# Substitutions in a minibinder against UPF0251 protein ENV32_07375

The target is the archaeal UPF0251 protein ENV32_07375.

Target sequence: MFGYRWGWRRKGPGRPIKPRVINGLPKANRFIPASLEESSVLGEEQVKMTIDEYEALRLVDYEGLLQEEAAQRMGVSRGTVWRCLNSARKKVATMLVEGRELVIMLDA

Starting binder: MSKGLSEEEREEQEMIEEAMAEAEALLEELKDALENKIPKDPKYREFYRQVLEMLIRFTEESIEELEEELEELNS

In silico complex, binder last:
Amino acid sequence: MFGYRWGWRRKGPGRPIKPRVINGLPKANRFIPASLEESSVLGEEQVKMTIDEYEALRLVDYEGLLQEEAAQRMGVSRGTVWRCLNSARKKVATMLVEGRELVIMLDA
Amino acid sequence: MSKGLSEEEREEQEMIEEAMAEAEALLEELKDALENKIPKDPKYREFYRQVLEMLIRFTEESIEELEEELEELNS
Repeated sequence: MFGYRWGWRRKGPGRPIKPRVINGLPKANRFIPASLEESSVLGEEQVKMTIDEYEALRLVDYEGLLQEEAAQRMGVSRGTVWRCLNSARKKVATMLVEGRELVIMLDA
Repeated sequence: MSKGLSEEEREEQEMIEEAMAEAEALLEELKDALENKIPKDPKYREFYRQVLEMLIRFTEESIEELEEELEELNS
């Protein structure tokens, strides 16, 4: 439960905040719901997330950027950011609810 | 020259409305999952609830932002 926490960016007097900055790509590209690994059937289709969907999720939901700022960093339209964000959120929920492996597609 | 929406403003309105409709559809799916699809095993139930509630909040915040953008475009 360490590393990336929402509360790490909260200001606190006298204690340095040391956020872990993601270098743009995830360290792992496959995620298996550990809570279901022992008792559920894995083997339903993988949930596939594109790198743009991952980046939108990271910039907006993790970094807290506005969609306009995320669009500028990604080099895409705001509409693309909204679509990627909506899709990414759905895919995270699908992984959890259906117990499916999530794969971030790192190759173009 | 603010008599009505320009062609660029109309295209932006359509984008906002489409994004909002998609977010609203997702919000309904997330709420259904929160109510009906969380595992009953107490070992996992609270974690799934917390993640789904977080996704719901983020989606609601996005819808609010889109609503504000639509209001600004039409003001």

All structures here, and every gain or loss in binding, are computed predictions that have not been checked by measurement.

## The binder's helices and the target's R78 to V97 stretch

The first mutant changes S to I at position 62, in the binder's second helix, and is a far poorer predicted binder than the starting design, which remains the incumbent. The serine lies against target W82 and hydrogen-bonds to target R89. With isoleucine, the binder cannot be placed reliably on the target. A branched hydrocarbon cannot make that hydrogen bond, and it may also be too bulky for the site.

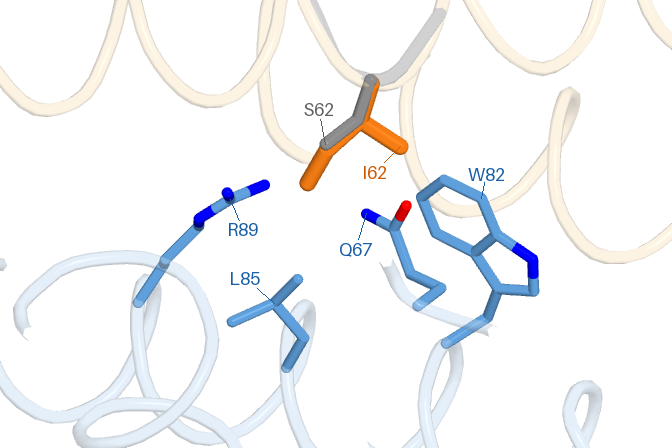
S to I at position 62, overlaid on the incumbent's pose, with the old side chain in gray, the new one in orange and target Q67, W82, L85 and R89 in blue. The close-ups each come from a single predicted structure, whose polar contacts are dashed; a bond that most other predictions lack is treated as absent in the text.

E to I at position 22, in the first helix, gives a poorer predicted binder. The glutamate only grazes target R83 and N86. Isoleucine makes fuller contact with N86, and the backbone of binder F58 gains a hydrogen bond to target R89. These gains do not explain the decline, though losing a negative charge near R83 could contribute.

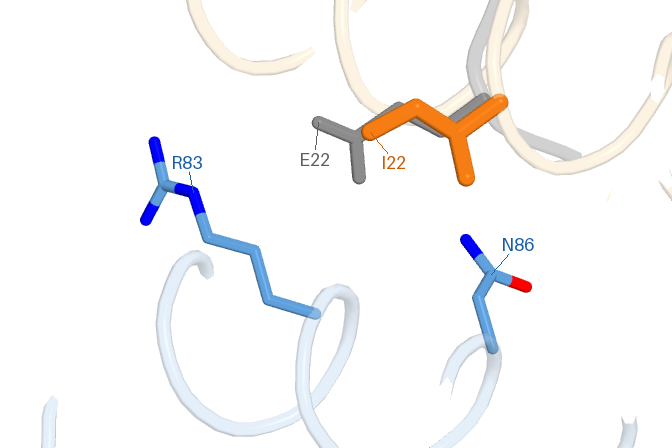
E to I at position 22, beside target R83 and N86.

With K to G at position 37, the mutant is a poorer predicted binder than the incumbent. The lysine, at the end of the first helix, rests against target V97, which glycine hardly reaches. Binder Y48 also loses its hydrogen bond to the backbone of target L96. Lysine's long carbon stem probably provides useful cover for the valine.

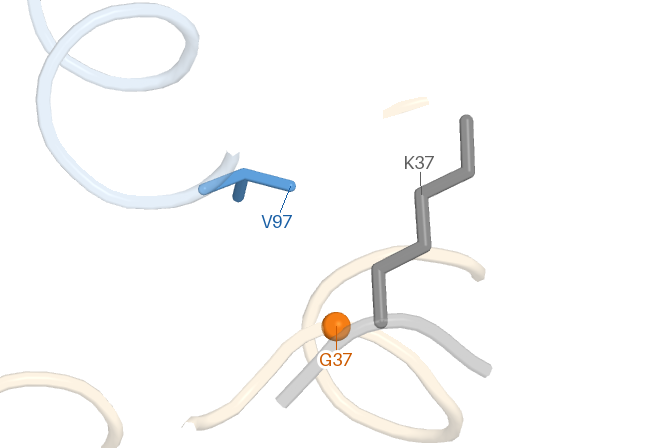
K to G at position 37, next to target V97.

Substituting M to Q at position 15 also makes a poorer predicted binder. This first-helix methionine lies across target R78 and G79, whereas glutamine keeps only a faint contact with G79. A new hydrogen bond from binder S62 to target Q67 does not compensate. A flexible nonpolar side chain may fit the exposed surface around a glycine better than an amide does.

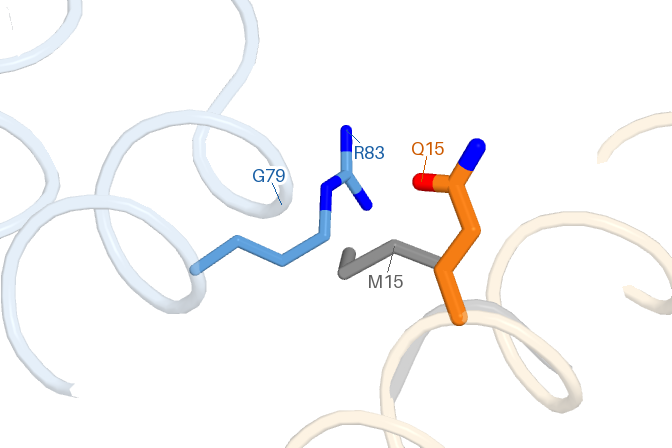
M to Q at position 15, near target G79 and R83, with the incumbent overlaid on the mutant's pose.

## Around target D61, R89 and V97

F to W at position 58, in the second helix, yields a far poorer predicted binder. The phenylalanine contacts target W6 and D61, while the tryptophan mutant has no dependable bound arrangement. The larger ring system may simply lack room.

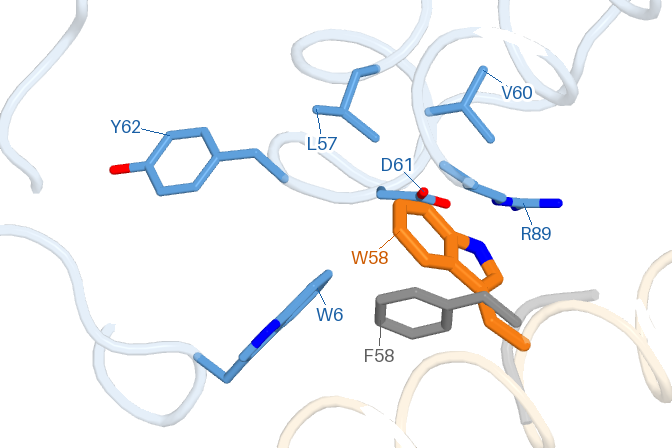
F to W at position 58, overlaid on the incumbent's pose among target W6, D61, Y62 and R89.

The mutant with L to R at position 26 is a much poorer predicted binder. In the incumbent, this first-helix leucine nestles against target N86, R89 and K90; with arginine, the binder's placement becomes uncertain. Although those target residues have polar tips, their carbon stems can support a leucine. Arginine would probably bring both excess length and a positive charge next to R89 and K90.

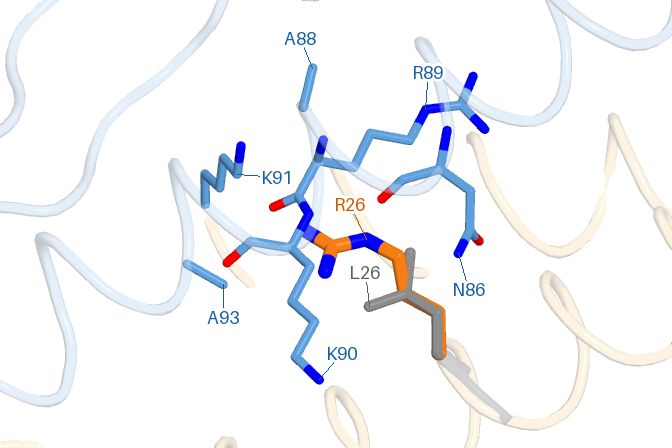
L to R at position 26, overlaid on the incumbent's pose near target N86, R89, K90 and A93.

Changing F to L at position 58 produces a poorer predicted binder. Leucine keeps the contact with target D61 but no longer reaches target W6, and the backbone of binder A19 gains a hydrogen bond to target N86. A plausible reading is that leucine gives up the ring's contact area while offering nothing polar to the aspartate.

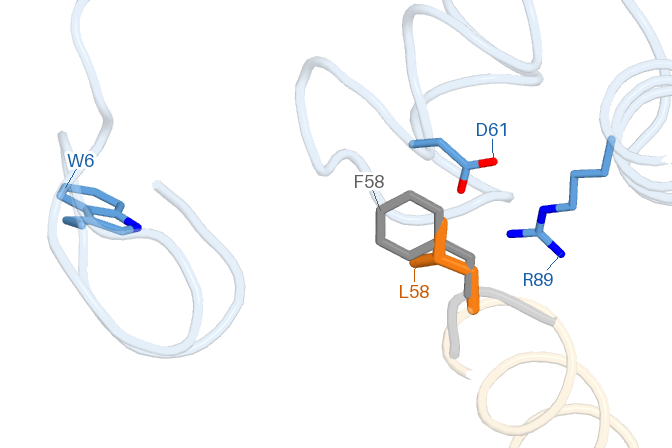
F to L at position 58, with target W6, D61 and R89.

K to E at position 37 results in a poorer predicted binder. Glutamate sits against target V97 as lysine does, so the contacts leave the difference unexplained. Touching the valine is evidently not enough, and the charge at this position may matter too.

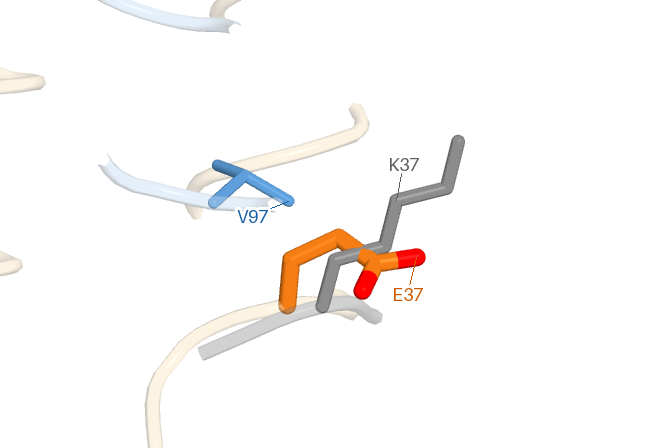
K to E at position 37, next to target V97.

After L to Q at position 55, the design is a far poorer predicted binder. This second-helix leucine fits against target R89, V92 and A93, and no trustworthy complex emerges with glutamine. The patch is largely nonpolar, so an amide buried there would probably give up water without finding good hydrogen-bond partners.

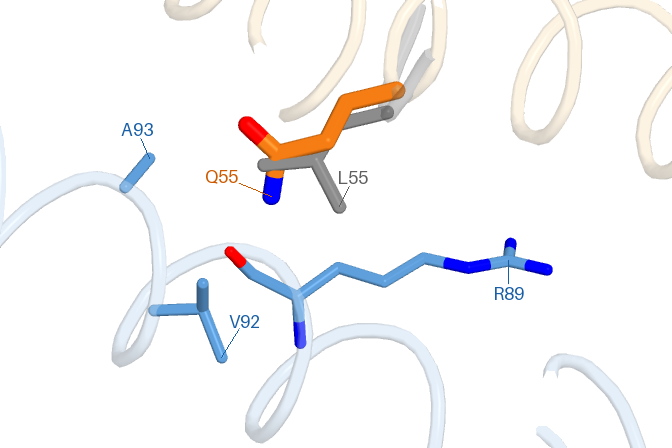
L to Q at position 55, overlaid on the incumbent's pose beside target R89, V92 and A93.

L to M at position 26 makes a much poorer predicted binder. Leucine's contacts with target N86, R89 and K90 give way to a complex too uncertain to interpret. Methionine is also nonpolar and of similar size, which suggests that leucine's branched, less flexible shape matters here.

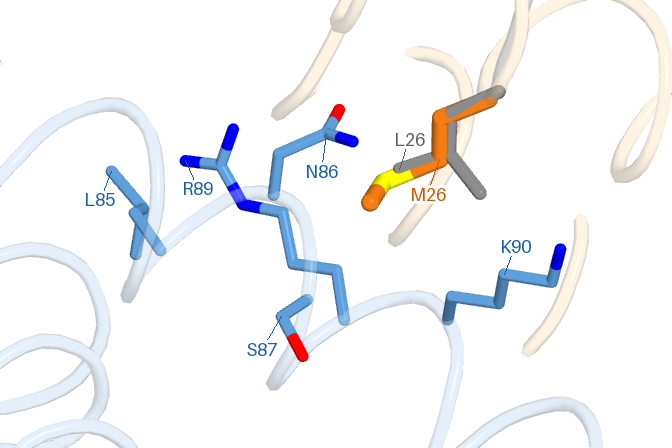
L to M at position 26, overlaid on the incumbent's pose near target N86, R89 and K90.

## The region of target A93, L96 and V97

The mutant carrying L to F at position 52 is a better predicted binder than the starting design. From the second helix, leucine only skims target A93 and V97, whereas phenylalanine settles against A93, L96 and V97. Elsewhere, binder M15 gains contact with target W82 and binder P39 with target L36, although binder Y48 loses its hydrogen bond to the backbone of target L96. The larger ring probably covers a nonpolar patch that leucine leaves partly open. This mutant becomes the incumbent, and F52 is carried forward.

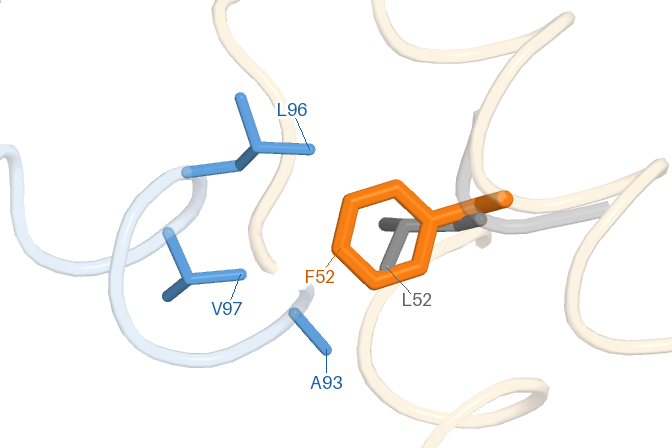
L to F at position 52, with target A93, L96 and V97.

On that background, A to G at position 33 gives a far poorer predicted binder. The alanine has only marginal contact with target V97, glycine has no persistent target contact, and binder M15 loses its contact with target W82. So small a direct contact hardly accounts for so large a decline. Glycine favors helices much less than alanine does, so it may loosen the first helix.

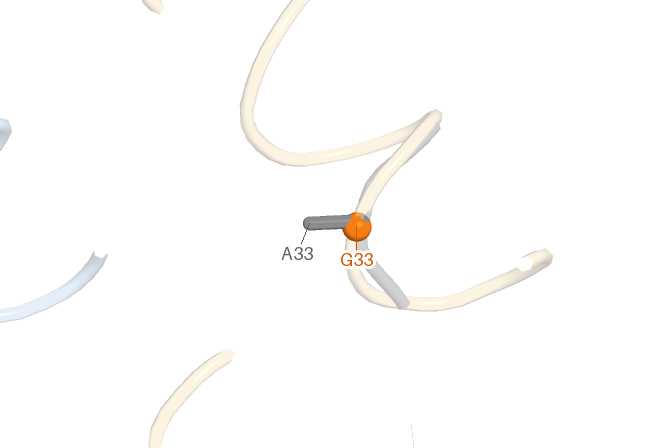
A to G at position 33, with the incumbent overlaid on the mutant's pose and no target residue near enough to draw.

## Target D61 and the N86 to A93 surface

With F to N at position 58, the mutant is a better predicted binder than the incumbent. In the F52 design, the phenylalanine at position 58 rests against target D61. Asparagine keeps that contact and adds a hydrogen bond to D61, while its backbone hydrogen-bonds to target R89. An amide can donate a hydrogen bond to a carboxylate, which phenylalanine and leucine cannot, and it does so without tryptophan's bulk. That combination may be why it suits the site.

Other contacts shift as well. Binder I16 meets target W82, binder E65 meets target L66, and the backbone of binder S62 hydrogen-bonds to target Q67. Binder S62 and E65 both leave target W82, and binder M15 leaves target G79, so the gain may partly reflect a wider adjustment. The new incumbent carries both F52 and N58.

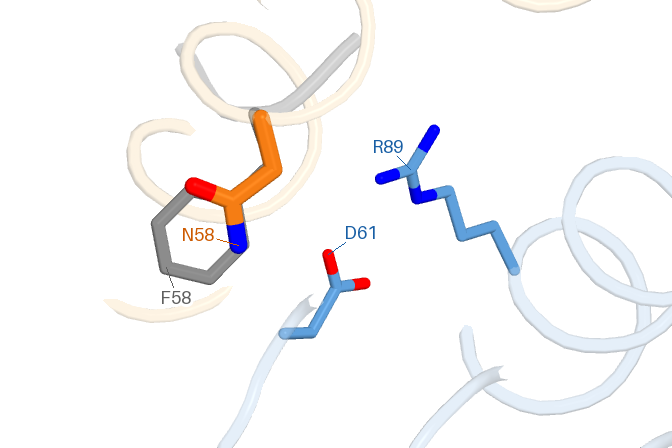
F to N at position 58, with target D61 and R89.

L to N at position 26 leaves the design a much poorer predicted binder. Asparagine hydrogen-bonds to the backbone of target N86 but gives up leucine's close fit against target N86, R89 and K90. The contact of binder I16 with target W82 and the backbone hydrogen bond of binder N58 to target R89 both disappear. Binder D41 moves away from the like-charged target E37, without rescuing the result. The new polar bond seems a poor exchange for nonpolar packing.

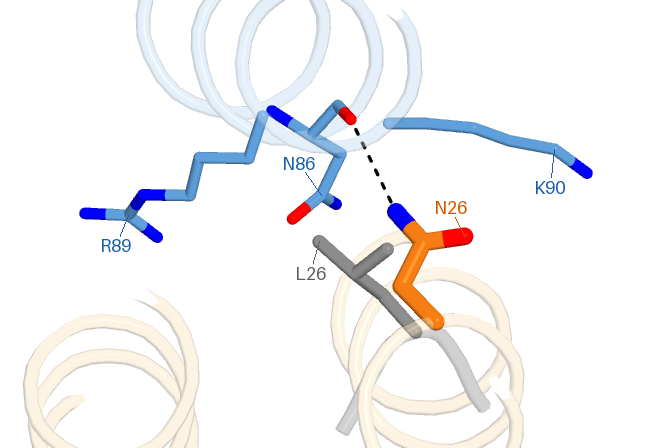
L to N at position 26, with target N86, R89 and K90.

L to M at position 26, now in the design carrying F52 and N58, again makes a far poorer predicted binder. This time methionine is seen to contact target N86, R89 and K90, just as leucine does. Further along the helix, binder M15 and I16 both lose target W82, and M15 regains target G79; binder D41 also separates from target E37. The local contacts do not explain the decline, but a differently shaped side chain may shift how the first helix sits.

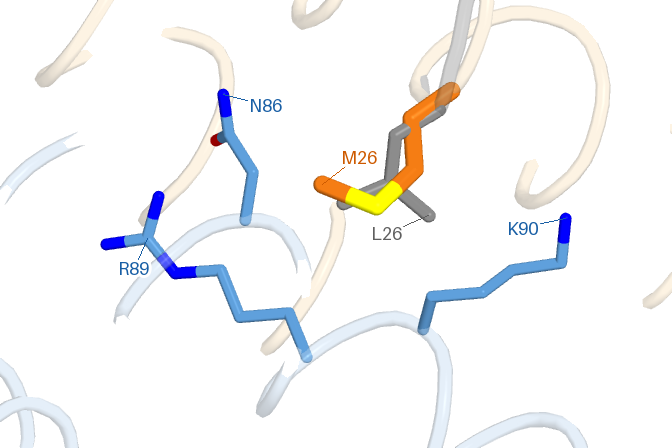
L to M at position 26, near target N86, R89 and K90, with the incumbent overlaid on the mutant's pose.

The L to F substitution at position 26 likewise yields a far poorer predicted binder. Phenylalanine retains target R89 and K90 but loses target N86. Binder S62 now hydrogen-bonds to target Q67 through its side chain instead of its backbone. A broad, flat ring probably fits this site less well than leucine, though the contact changes are modest for such a loss.

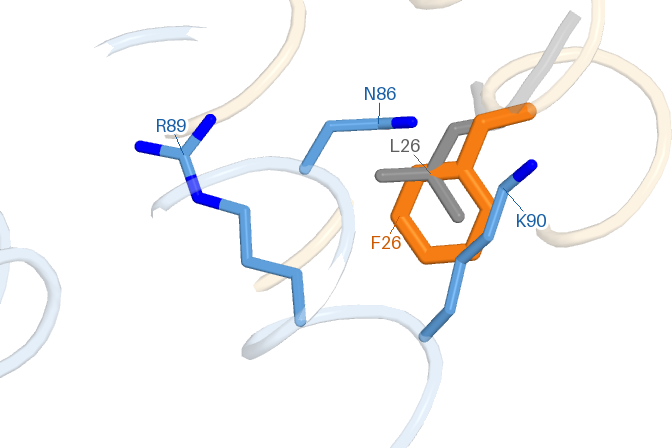
L to F at position 26, with target N86, R89 and K90.

With L to F at position 30, the mutant is about as good a predicted binder as the incumbent. This first-helix leucine just brushes target A93, while phenylalanine lies against target R89, K90 and A93. Binder Y48 recovers its hydrogen bond to the backbone of target L96, and binder D41 moves away from target E37. However, binder L26 loses target R89 and binder P39 loses target L36. The gains and losses may cancel, and the substitution is not kept.

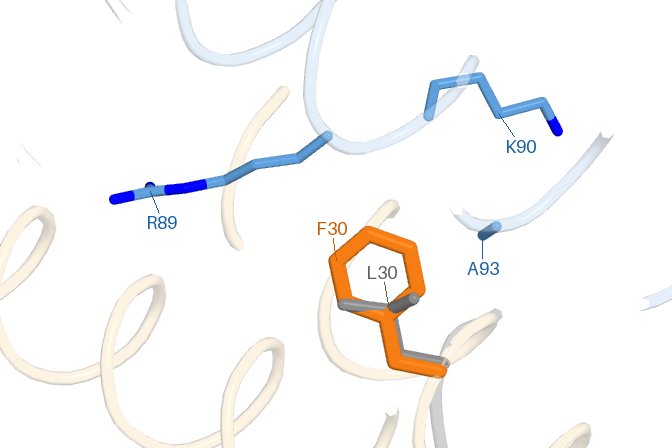
L to F at position 30, near target R89, K90 and A93, with the incumbent overlaid on the mutant's pose.

## The whole interface

The best design overall combines L to F at position 52 with F to N at position 58. It is a far better predicted binder than the starting design, and its interface is modelled with confidence.

Final binder: MSKGLSEEEREEQEMIEEAMAEAEALLEELKDALENKIPKDPKYREFYRQVFEMLIRNTEESIEELEEELEELNS

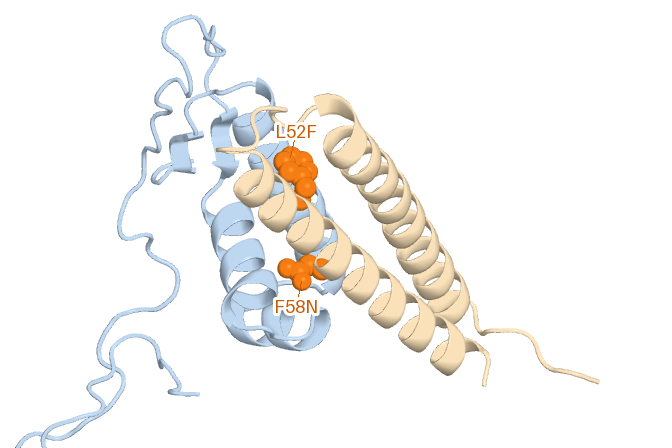
The whole final complex, with the target in pale blue, the binder in pale orange and the changed side chains, F52 and N58, as orange spheres.

The predictions favor well-fitted nonpolar side chains along the target helix that runs through N86 to V97. Binder position 26 prefers leucine against target N86, R89 and K90, with arginine, methionine, asparagine and phenylalanine all faring far worse. Position 55 favors leucine over glutamine, and position 52 favors a phenylalanine that reaches target A93, L96 and V97. Opposite target D61, the preference is for a compact hydrogen-bond donor, asparagine, at position 58.

Around these, the predictions favor keeping the binder's small, polar S62 near target R89, its nonpolar M15 near target W82 and its K37 beside target V97, along with E22 and the helix-supporting A33. The final model also has binder I16, A19 and L66 around target W82, and salt bridges from binder E12 and E69 to target R78 and from binder E29 to target K90, though no mutant tests these positions.

The changes to avoid, according to the predictions, are added bulk at binder positions 58 and 62, glycine at 33 or 37, and polar replacements at 15, 26 or 55. Extra contact alone, as at positions 22 and 30, does not make a better predicted binder: the side chain has to match the shape and chemistry of the surface it meets.